Gripping a Greasy Loop Between Charged Helices: A Minibinder for a Mesorhizobium Transcriptional Regulator

The site in this example sets two chemical demands at once. At its centre is a loop rich in leucine, tyrosine and proline, which offers oily and aromatic surface but little charge. Around that loop lie helices carrying histidine and arginine side chains, which call for hydrogen bonds and opposite charge. A binder must bury the first without neglecting the second.

The target is a transcriptional regulator from unclassified Mesorhizobium, and the sequence shown may be only one domain of it. The binder is a small helical protein. All structures and binding outcomes here are computed estimates, not laboratory measurements.

Target sequence: MNFTSQIKPGVQNFMSDPDGKSGLELAVEAIGQAKKLAEMLDITPQAVSQWKQIPHDRVIAVERLTGIHRGRLRPDLYPPELPSVDLVRASA
Starting binder sequence: SNDERRIRATLRNVKKVIEAYKNKTVSRGAIREAIRAISKELNRVKEKRPSFEELLAYVEFVKKHKDKSVLISILASIVEDIEIILEAEAQ

Modelled complex:
């Protein structure tokens, strides 16, 4: 099965949490430390430590710093990594 | 080029909407109009610039959100992407 046994056809609004790792967790892992991510974003480590998810106004900056696609960082705000999601609209 | 000039003019107007939002002086209608303006320009040139077609998917996805702050954040990201693409093409 692909990642997470999710329903493949018709629900390609990808959840992008393939084992409980949020976009925030992925970003911290890519940088190495939450404190370092905070420094690169020019905010306090305390602010990052309080995040439950990457704030909508930080997503692109985090994408640039980590290379992680915005659709993985916040799948509720951006389509999955590719607009091939358009294929879900019934005709490819 | 005329395409680039028209796109940049549209971006300037959209940036004004984004900036006005920082002062909480923009309506949702103004934000939707900015989204439509970008969509129109991207559609006009998408066959020549495949990367703009991907941005059209972002524009379509953003319309599903109703929160102004979320709409503005996503709109701002699209503007930045367009500027990066245009700058790369100018070289």
């Amino acid at each position: 099965m692909n990642f997470t046994s999710q329903i493949k056809p018709g629900v390609q609004n990808f959840m992008s949490d393939p084992d409980g790792k949020s976009g925030l967790e992925l970003a911290v892992e890519a940088i190495g430390q939450a404190k370092k991510l905070a420094e690169m974003l020019d905010i306090t480590p305390q602010a990052v430590s309080q995040w439950k998810q990457i704030p909508h106004d930080r997503v692109i900056a985090v994408e640039r710093l980590t290379g992680i696609h915005r659709g993985r960082l916040r799948p509720d705000l951006y389509p999955p990594e590719l607009p091939s999601v358009d294929l879900v609209r019934a005709s490819a | 080029s005329n395409d680039e000039r028209r796109i940049r003019a549209t971006l300037r107007n959209v940036k004004k909407v984004i900036e006005a939002y920082k002062n909480k002086t923009v309506s949702r209608g103004a934000i939707r109009e900015a989204i439509r303006a970008i969509s129109k320009e991207l559609n006009r040139v998408k066959e020549k610039r495949p990367s703009f077609e991907e941005l059209l998917a972002y524009v379509e996805f953003v319309k599903k959100h109703k929160d102004k702050s979320v709409l503005i954040s996503i709109l701002a990201s699209i503007v930045e992407d367009i500027e990066i693409i245009l700058e790369a093409e100018a070289q």

In the starting model, helix 3 of the binder placed Phe61 against the target's Leu77, Tyr78 and Pro79, while Tyr58 hydrogen-bonded to the target's His69 and packed on its Arg70 and Pro79. Helix 4 ran past the target's His56 with Ser69, Val70 and Ser73, and reached the loop with Ile74 and Ser77. Farther along, Glu80 and Asp81 formed salt bridges with the target's Arg64 and Arg70. His65, between the two helices, held the backbone of the target's Asp76. Each step below changed one residue of the working design, meaning the best design up to that point.

Step 1. The first mutation was F61I, on binder helix 3. Its predicted affinity was lower than that of the starting design, which remained the working design. Phe61 had lain against the target's Leu77, Tyr78 and Pro79; with Ile61 the modelling settled on no trustworthy placement. Isoleucine is oily too, but it lacks an aromatic ring, which probably matters beside a tyrosine and a proline.

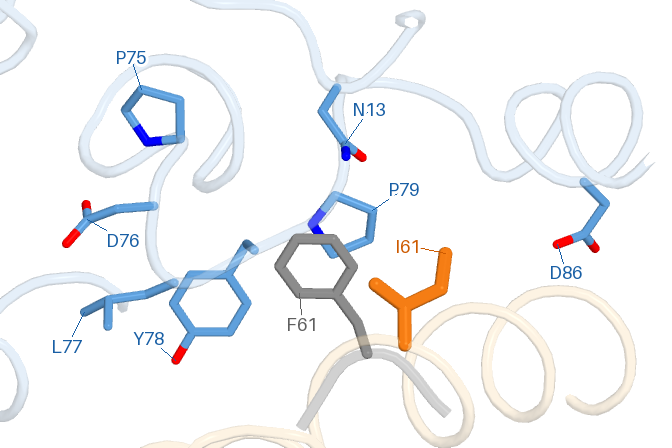
F61I, with the old side chain in gray, the new one in orange and the target's Asn13, Pro75, Asp76, Leu77, Tyr78, Pro79 and Asp86 in blue; the variant is laid onto the earlier design's pose. The close-ups each come from a single predicted structure, whose polar contacts are dashed; the discussion ignores those that don't recur across predictions.

Step 2. F61R put a long, positively charged side chain at the same position. The variant was predicted to bind more weakly, and the working design did not change. The old Phe61 contacts with the target's Leu77, Tyr78 and Pro79 could not be replaced by any reliable modelled ones. A likely reason is that a charge is costly to bury against such an oily surface.

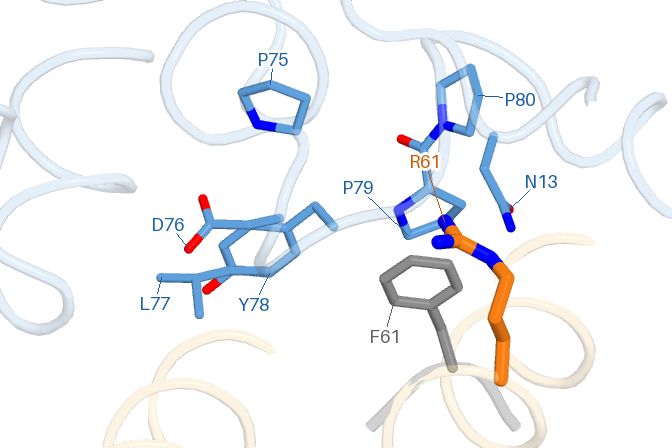
F61R, laid onto the earlier design's pose, with the target's Asn13, Pro75, Asp76, Leu77, Tyr78, Pro79 and Pro80.

Step 3. S73P changed a residue within binder helix 4. Predicted affinity fell, so Ser73 was kept. That serine had hydrogen-bonded to the target's His56 and packed against it, whereas the proline variant gave no dependable pose. Proline fits poorly inside a helix, so the mutation may have disturbed the helix as well as removing the hydroxyl group.

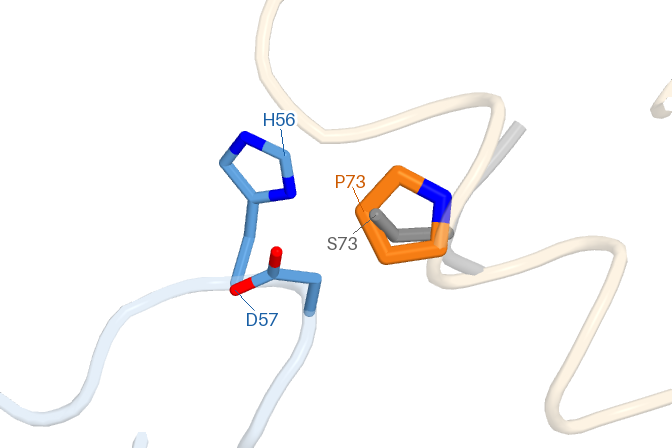
S73P, laid onto the earlier design's pose, with the target's His56 and Asp57.

Step 4. V70A trimmed a side chain on helix 4. The trimmed binder was predicted to bind more weakly and was set aside. Val70 had packed on the target's His56; for Ala70 the model offered no placement worth reading in detail. Alanine is smaller, and the probable cost was lost contact surface against the histidine.

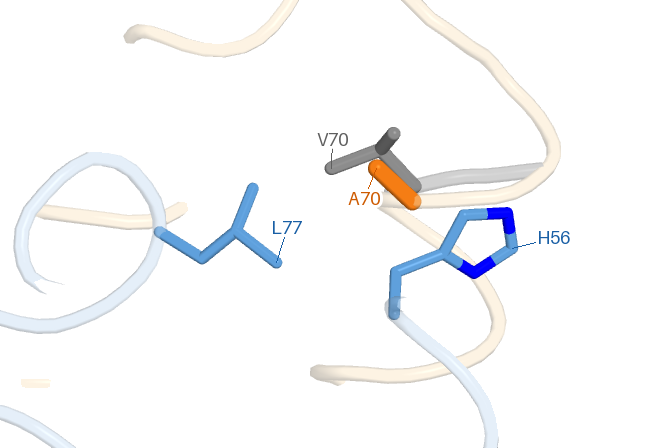
V70A, laid onto the earlier design's pose, with the target's His56 and Leu77.

Step 5. Y58R replaced an aromatic residue of helix 3 with a charged one. Predicted affinity was again lower, and Tyr58 stayed. It had hydrogen-bonded to the target's His69 and packed on its Arg70 and Pro79, but the arginine variant yielded no confident arrangement. Placing one positive charge beside another, the target's Arg70, is a plausible cause.

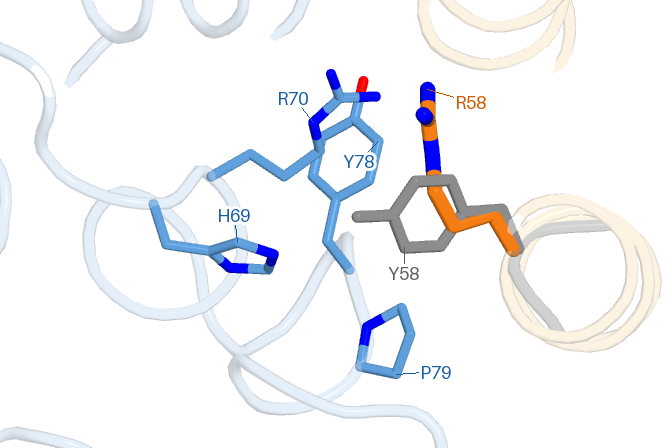
Y58R, laid onto the earlier design's pose, with the target's His69, Arg70, Tyr78 and Pro79.

Step 6. E54L exchanged an acidic residue for an oily one, also on helix 3. The result was a lower predicted affinity, and the mutation was dropped. In the working design Glu54 only grazed the target's Glu81, Leu82 and Pro83, and the leucine variant had no trustworthy pose. The contacts therefore do not explain this outcome.

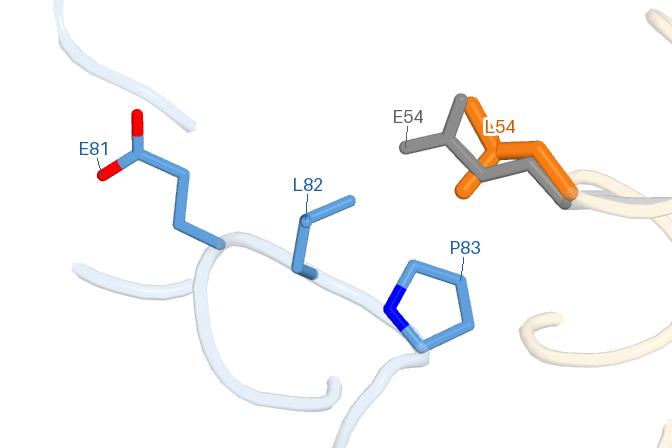
E54L, laid onto the earlier design's pose, with the target's Glu81, Leu82 and Pro83.

Step 7. S39E introduced a negative charge on binder helix 2, away from the interface. This variant was predicted to bind more tightly, and S39E was carried forward into the working design. Neither Ser39 nor Glu39 made a lasting contact with the target, though the modelled pose of the binder shifted. Nothing in the contacts shows how the new charge brought about the gain.

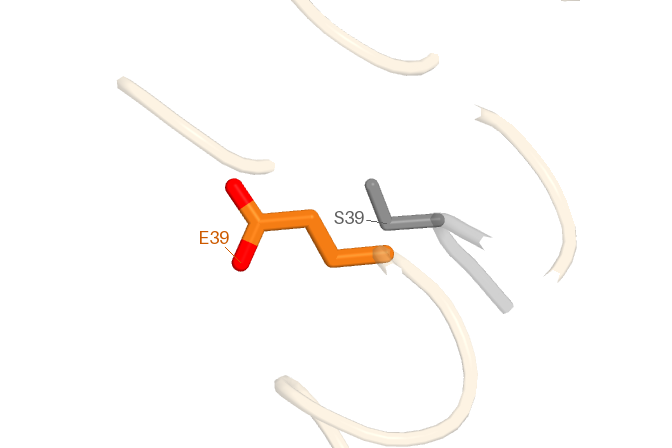
S39E, where no target residue is close enough to be drawn.

Step 8. H65D altered the loop between helices 3 and 4. Predicted affinity was far lower, and His65 was retained. The histidine side chain had hydrogen-bonded to the backbone of the target's Asp76, and the residue had packed on the target's Leu77. With Asp65 no reliable pose emerged. The new negative charge would sit near that of the target's Asp76, which may account for much of the loss.

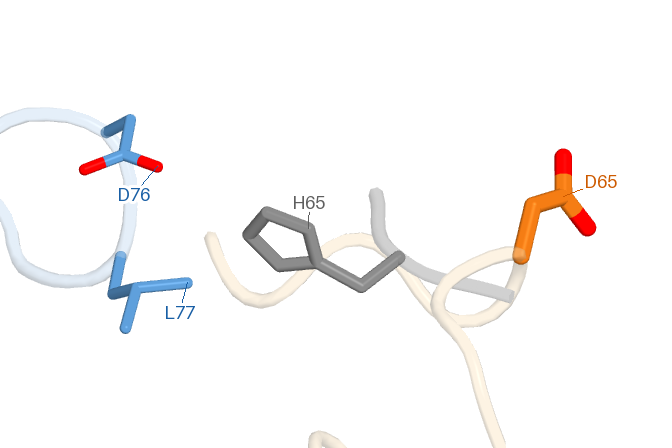
H65D, laid onto the earlier design's pose, with the target's Asp76 and Leu77.

Step 9. S77T added one methyl group to a residue on helix 4 while keeping its hydroxyl. The variant had a higher predicted affinity, and S77T joined S39E in the working design. Ser77 had packed only on the target's Ile60; Thr77 packed on both Ile60 and Tyr78 and hydrogen-bonded to Tyr78. Elsewhere, the binder's Ala57 came to rest on the target's Pro79. The extra methyl probably helped by filling space beside oily neighbours.

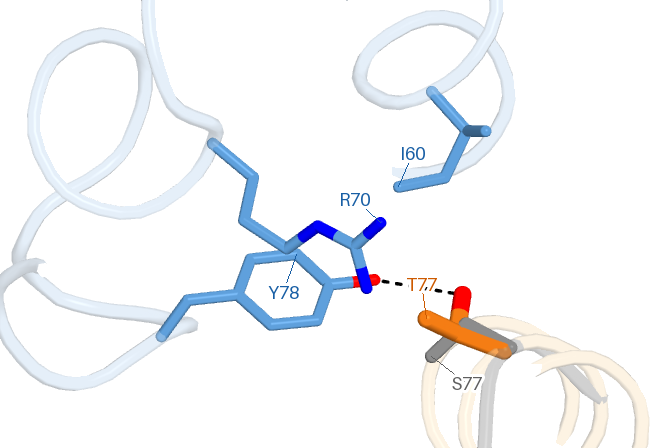
S77T, with the old binder laid onto the new pose, and the target's Ile60, Arg70 and Tyr78.

Step 10. Y58F removed a single hydroxyl group from helix 3 and left the ring in place. The design was predicted to bind far more weakly, so the tyrosine was kept. Tyr58 now packed on the target's Arg70, Tyr78 and Pro79, and the phenylalanine variant lost any confident pose. The size of the drop suggests that the polar hydroxyl matters, although no hydrogen bond from Tyr58 was seen in the working design at this stage.

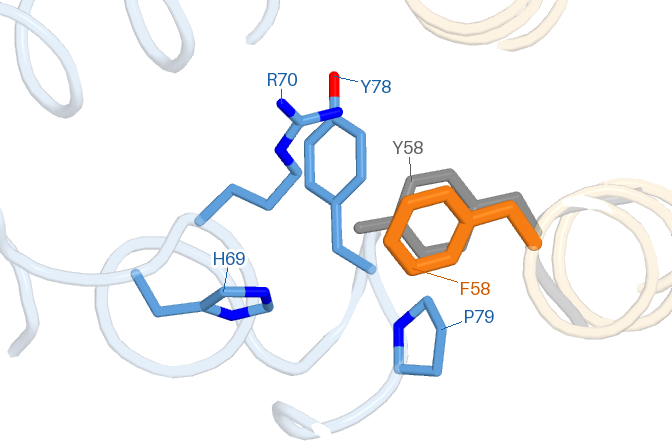
Y58F, with the target's His69, Arg70, Tyr78 and Pro79.

Step 11. I74L swapped one oily side chain on helix 4 for another of equal size but different branching. Predicted affinity rose, and I74L was added to the working design. Both residues packed on the target's Leu77 and Tyr78, so the difference lay elsewhere. The binder's Ser51 gained packing on the target's Ser84 and Val85, and Glu54 on Pro83. In exchange, Tyr58 left the target's Arg70, and the hydrogen bonds from Ser73 to His56 and from Thr77 to Tyr78 disappeared. Perhaps leucine's shape let the binder settle closer to the 83–85 stretch.

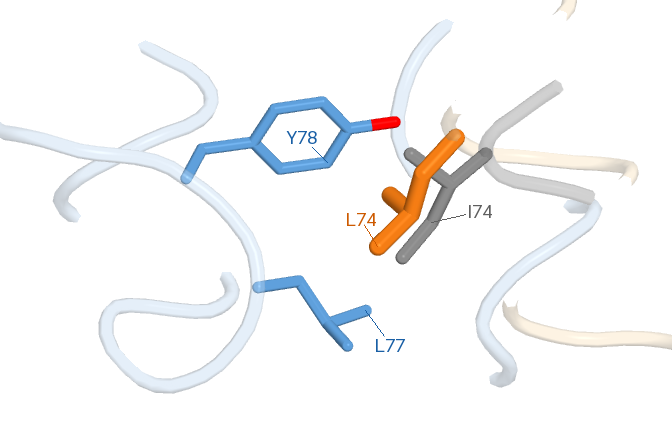
I74L, with the target's Leu77 and Tyr78.

Step 12. Y58F was tried again, now beside Leu74. Once more the predicted affinity was far lower, and the working design stood. Tyr58 had been packing on the target's Tyr78 and Pro79, and the phenylalanine variant again lacked a dependable pose. As before, the hydroxyl seems to matter, though the contacts do not show what it does.

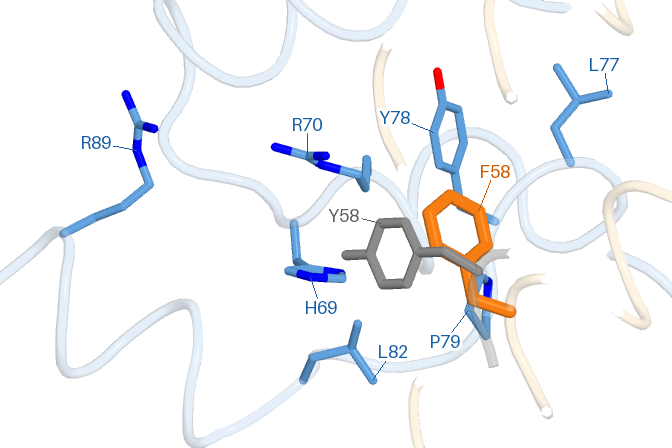
Y58F in the design carrying Leu74, with the target's His69, Arg70, Leu77, Tyr78, Pro79, Leu82 and Arg89.

Step 13. E53R reversed a charge on helix 3. The variant was predicted to bind far more weakly and was not kept. Neither Glu53 nor Arg53 held a steady contact with the target. Some polar contacts even appeared: Ser73 with the target's His56, Glu80 with Arg64 and Asp81 with Arg70. Against these, Ser51 lost its packing on the target's Ser84 and Val85, and Glu54 lost a hydrogen bond to the backbone of Ser84. The charge reversal may have disturbed this neighbouring region, but that link is indirect.

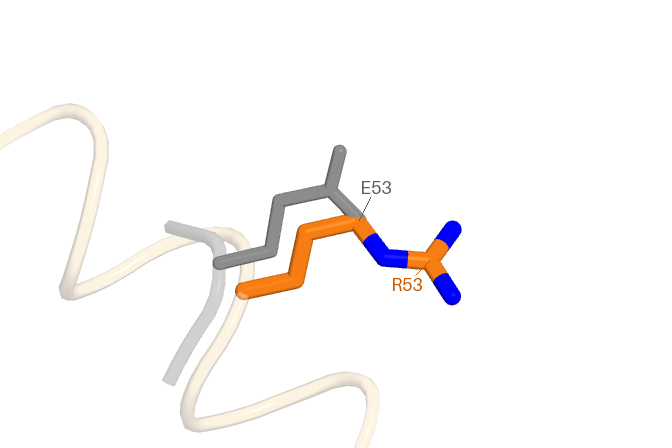
E53R, where no target residue is close enough to be drawn.

Step 14. I85M replaced a branched side chain on helix 4 with a longer, more flexible one. Predicted affinity dropped sharply, and Ile85 remained. It had packed on the target's Val88, while Met85 found no lasting contact. Ser73 regained its hydrogen bond to the target's His56, evidently without making up the loss. Methionine's flexibility may make it a poorer partner for the valine.

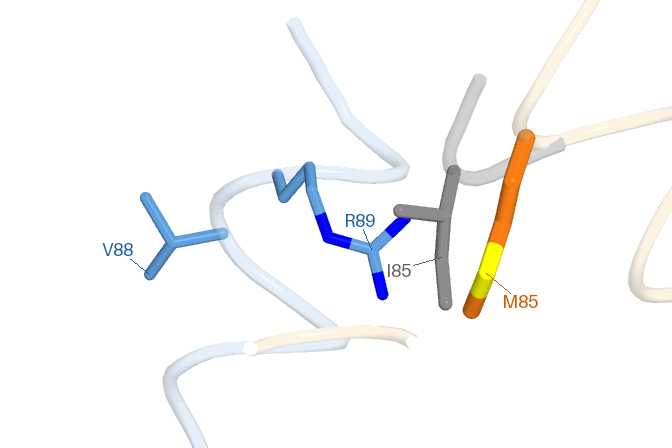
I85M, with the target's Val88 and Arg89.

Step 15. S73T added a methyl group on helix 4, at the position where proline had been tried. This version was predicted to bind more tightly, and S73T was carried forward with S39E, S77T and I74L. Ser73 had merely brushed the target's His56 and Asp57, whereas Thr73 packed firmly on His56. Tyr58 also returned to the target's Arg70, and Ile84 gained packing on Arg89. The added bulk is a reasonable explanation for the better contact with the histidine.

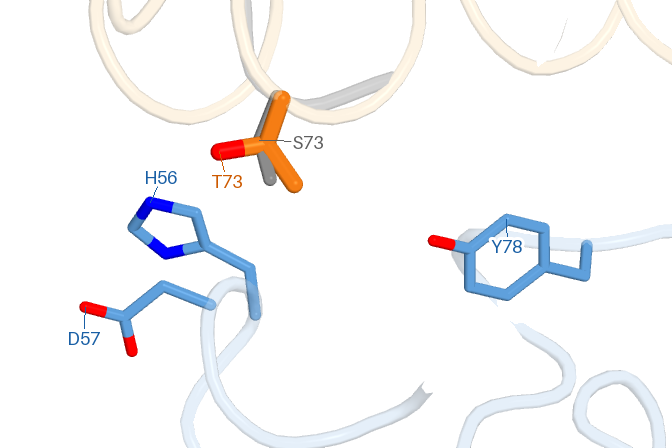
S73T, with the target's His56, Asp57 and Tyr78.

Step 16. E54A cut an acidic side chain on helix 3 back to a stub. The outcome was a far lower predicted affinity, and Glu54 was kept. By now that residue packed on the target's Leu82, Pro83, Ser84 and Val85, and hydrogen-bonded to Ser84 and to the backbone of Ser84 and Val85. Ala54 kept only the packing on Pro83. Nearby, Ser51, Leu55 and Ala57 lost contacts with the target's Ser84, Val85 and Pro79, while Asp81 gained a salt bridge with Arg70. Alanine has no polar group to replace the lost hydrogen bonds, a likely source of the drop.

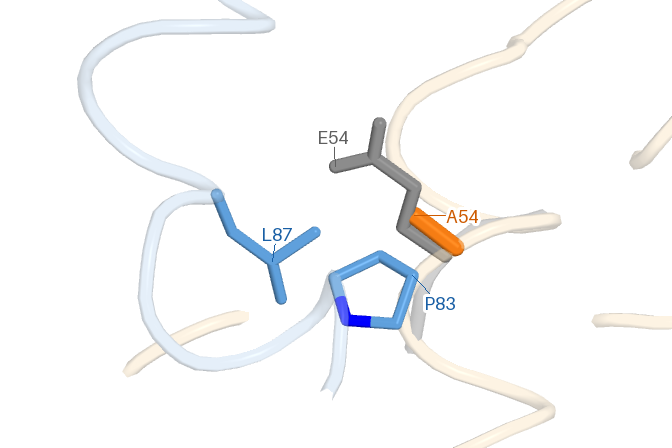
E54A, with the old binder laid onto the new pose, and the target's Pro83 and Leu87.

Step 17. F61Y added a hydroxyl to the aromatic ring on helix 3. It was predicted to bind more weakly, and the phenylalanine was retained. Both residues packed on the target's Asp76, Leu77, Tyr78 and Pro79, and Asp81 gained a salt bridge with the target's Arg70. However, Ser51 lost its packing on the target's Ser84, and Glu54 its packing on Pro83 and a hydrogen bond to the backbone of Ser84. A polar group in a mostly oily pocket may have been enough to upset the fit.

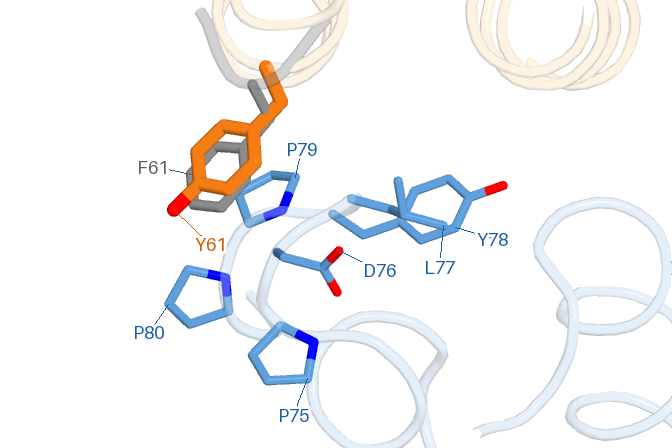
F61Y, with the target's Pro75, Asp76, Leu77, Tyr78, Pro79 and Pro80.

Step 18. F61W tested a larger aromatic residue in the same place. Predicted affinity was far lower, and Phe61 stayed. Trp61 kept the contacts of Phe61 and added packing on the target's Pro75 and Pro80. Meanwhile Ala57 came away from the target's Pro79, and Tyr58 from its Arg70 and Leu82. The bulkier ring probably gained its own contacts at its neighbours' expense.

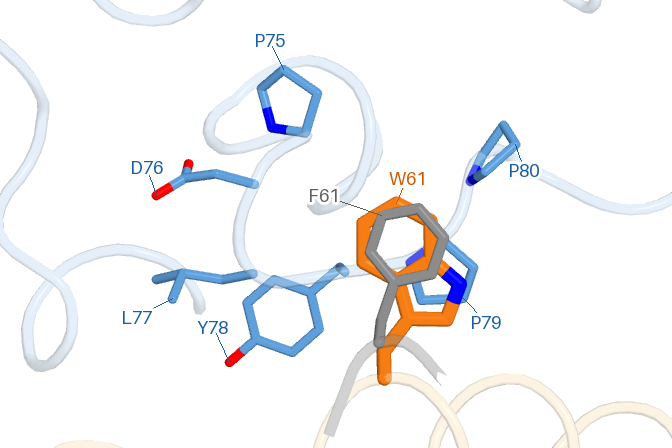
F61W, with the target's Pro75, Asp76, Leu77, Tyr78, Pro79 and Pro80.

Step 19. V70A was repeated, this time alongside Thr73, Leu74 and Thr77. The variant was predicted to bind far more weakly, and Val70 was kept. The valine had still been packing on the target's His56, and the alanine variant again gave no trustworthy pose. Lost bulk beside the histidine remains the simplest explanation.

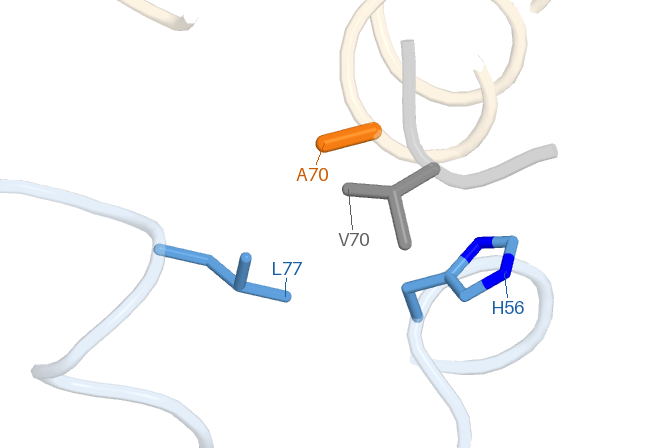
V70A in the design carrying Thr73, Leu74 and Thr77, with the target's His56 and Leu77.

The best design overall was therefore the one reached at step 15, carrying S39E, S73T, I74L and S77T. Its predicted affinity was far higher than that of the starting design.

Best binder sequence: SNDERRIRATLRNVKKVIEAYKNKTVSRGAIREAIRAIEKELNRVKEKRPSFEELLAYVEFVKKHKDKSVLITLLATIVEDIEIILEAEAQ

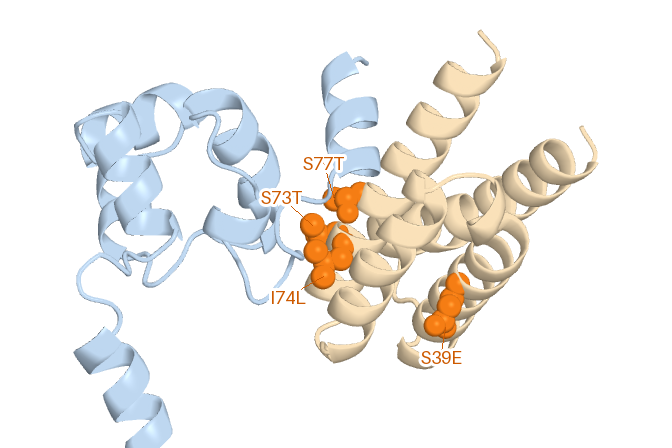
The whole final complex, with the target in pale blue, the binder in pale orange and the side chains that differ from the start as orange spheres.

What does this target want from a binder? The predictions favor an aromatic, uncharged side chain of just the right size at position 61, facing the target's loop from Asp76 to Pro79. Phenylalanine outranked isoleucine, arginine, tyrosine and tryptophan there. Position 58 favors tyrosine: arginine and phenylalanine both lowered predicted affinity, so ring and hydroxyl both appear to count. In the final model Tyr58 hydrogen-bonds to the target's Arg89.

Along helix 4, the target's His56 favors modest bulk, supplied by Val70 and Thr73. Leu74 suits the target's Leu77 and Tyr78, and Thr77 suits Ile60 and Tyr78. Ile85 is better left branched than changed to methionine. At position 65, histidine is favored over aspartate, the only alternative tried.

Glu54 deserves care. Its polar side chain holds the target's Ser84 and Val85 in the final model, and both leucine and alanine were predicted to be worse, though the leucine result came before those contacts had formed.

The main things to avoid are positive charge at positions 53, 58 and 61, negative charge at position 65, proline at position 73, and trimming at position 70. Two cautions remain. The benefit of S39E and the harm of E53R arose without direct contact at either position, so their causes are uncertain. And as E53R and F61W showed, new contacts do not guarantee a better prediction when neighbouring ones are lost.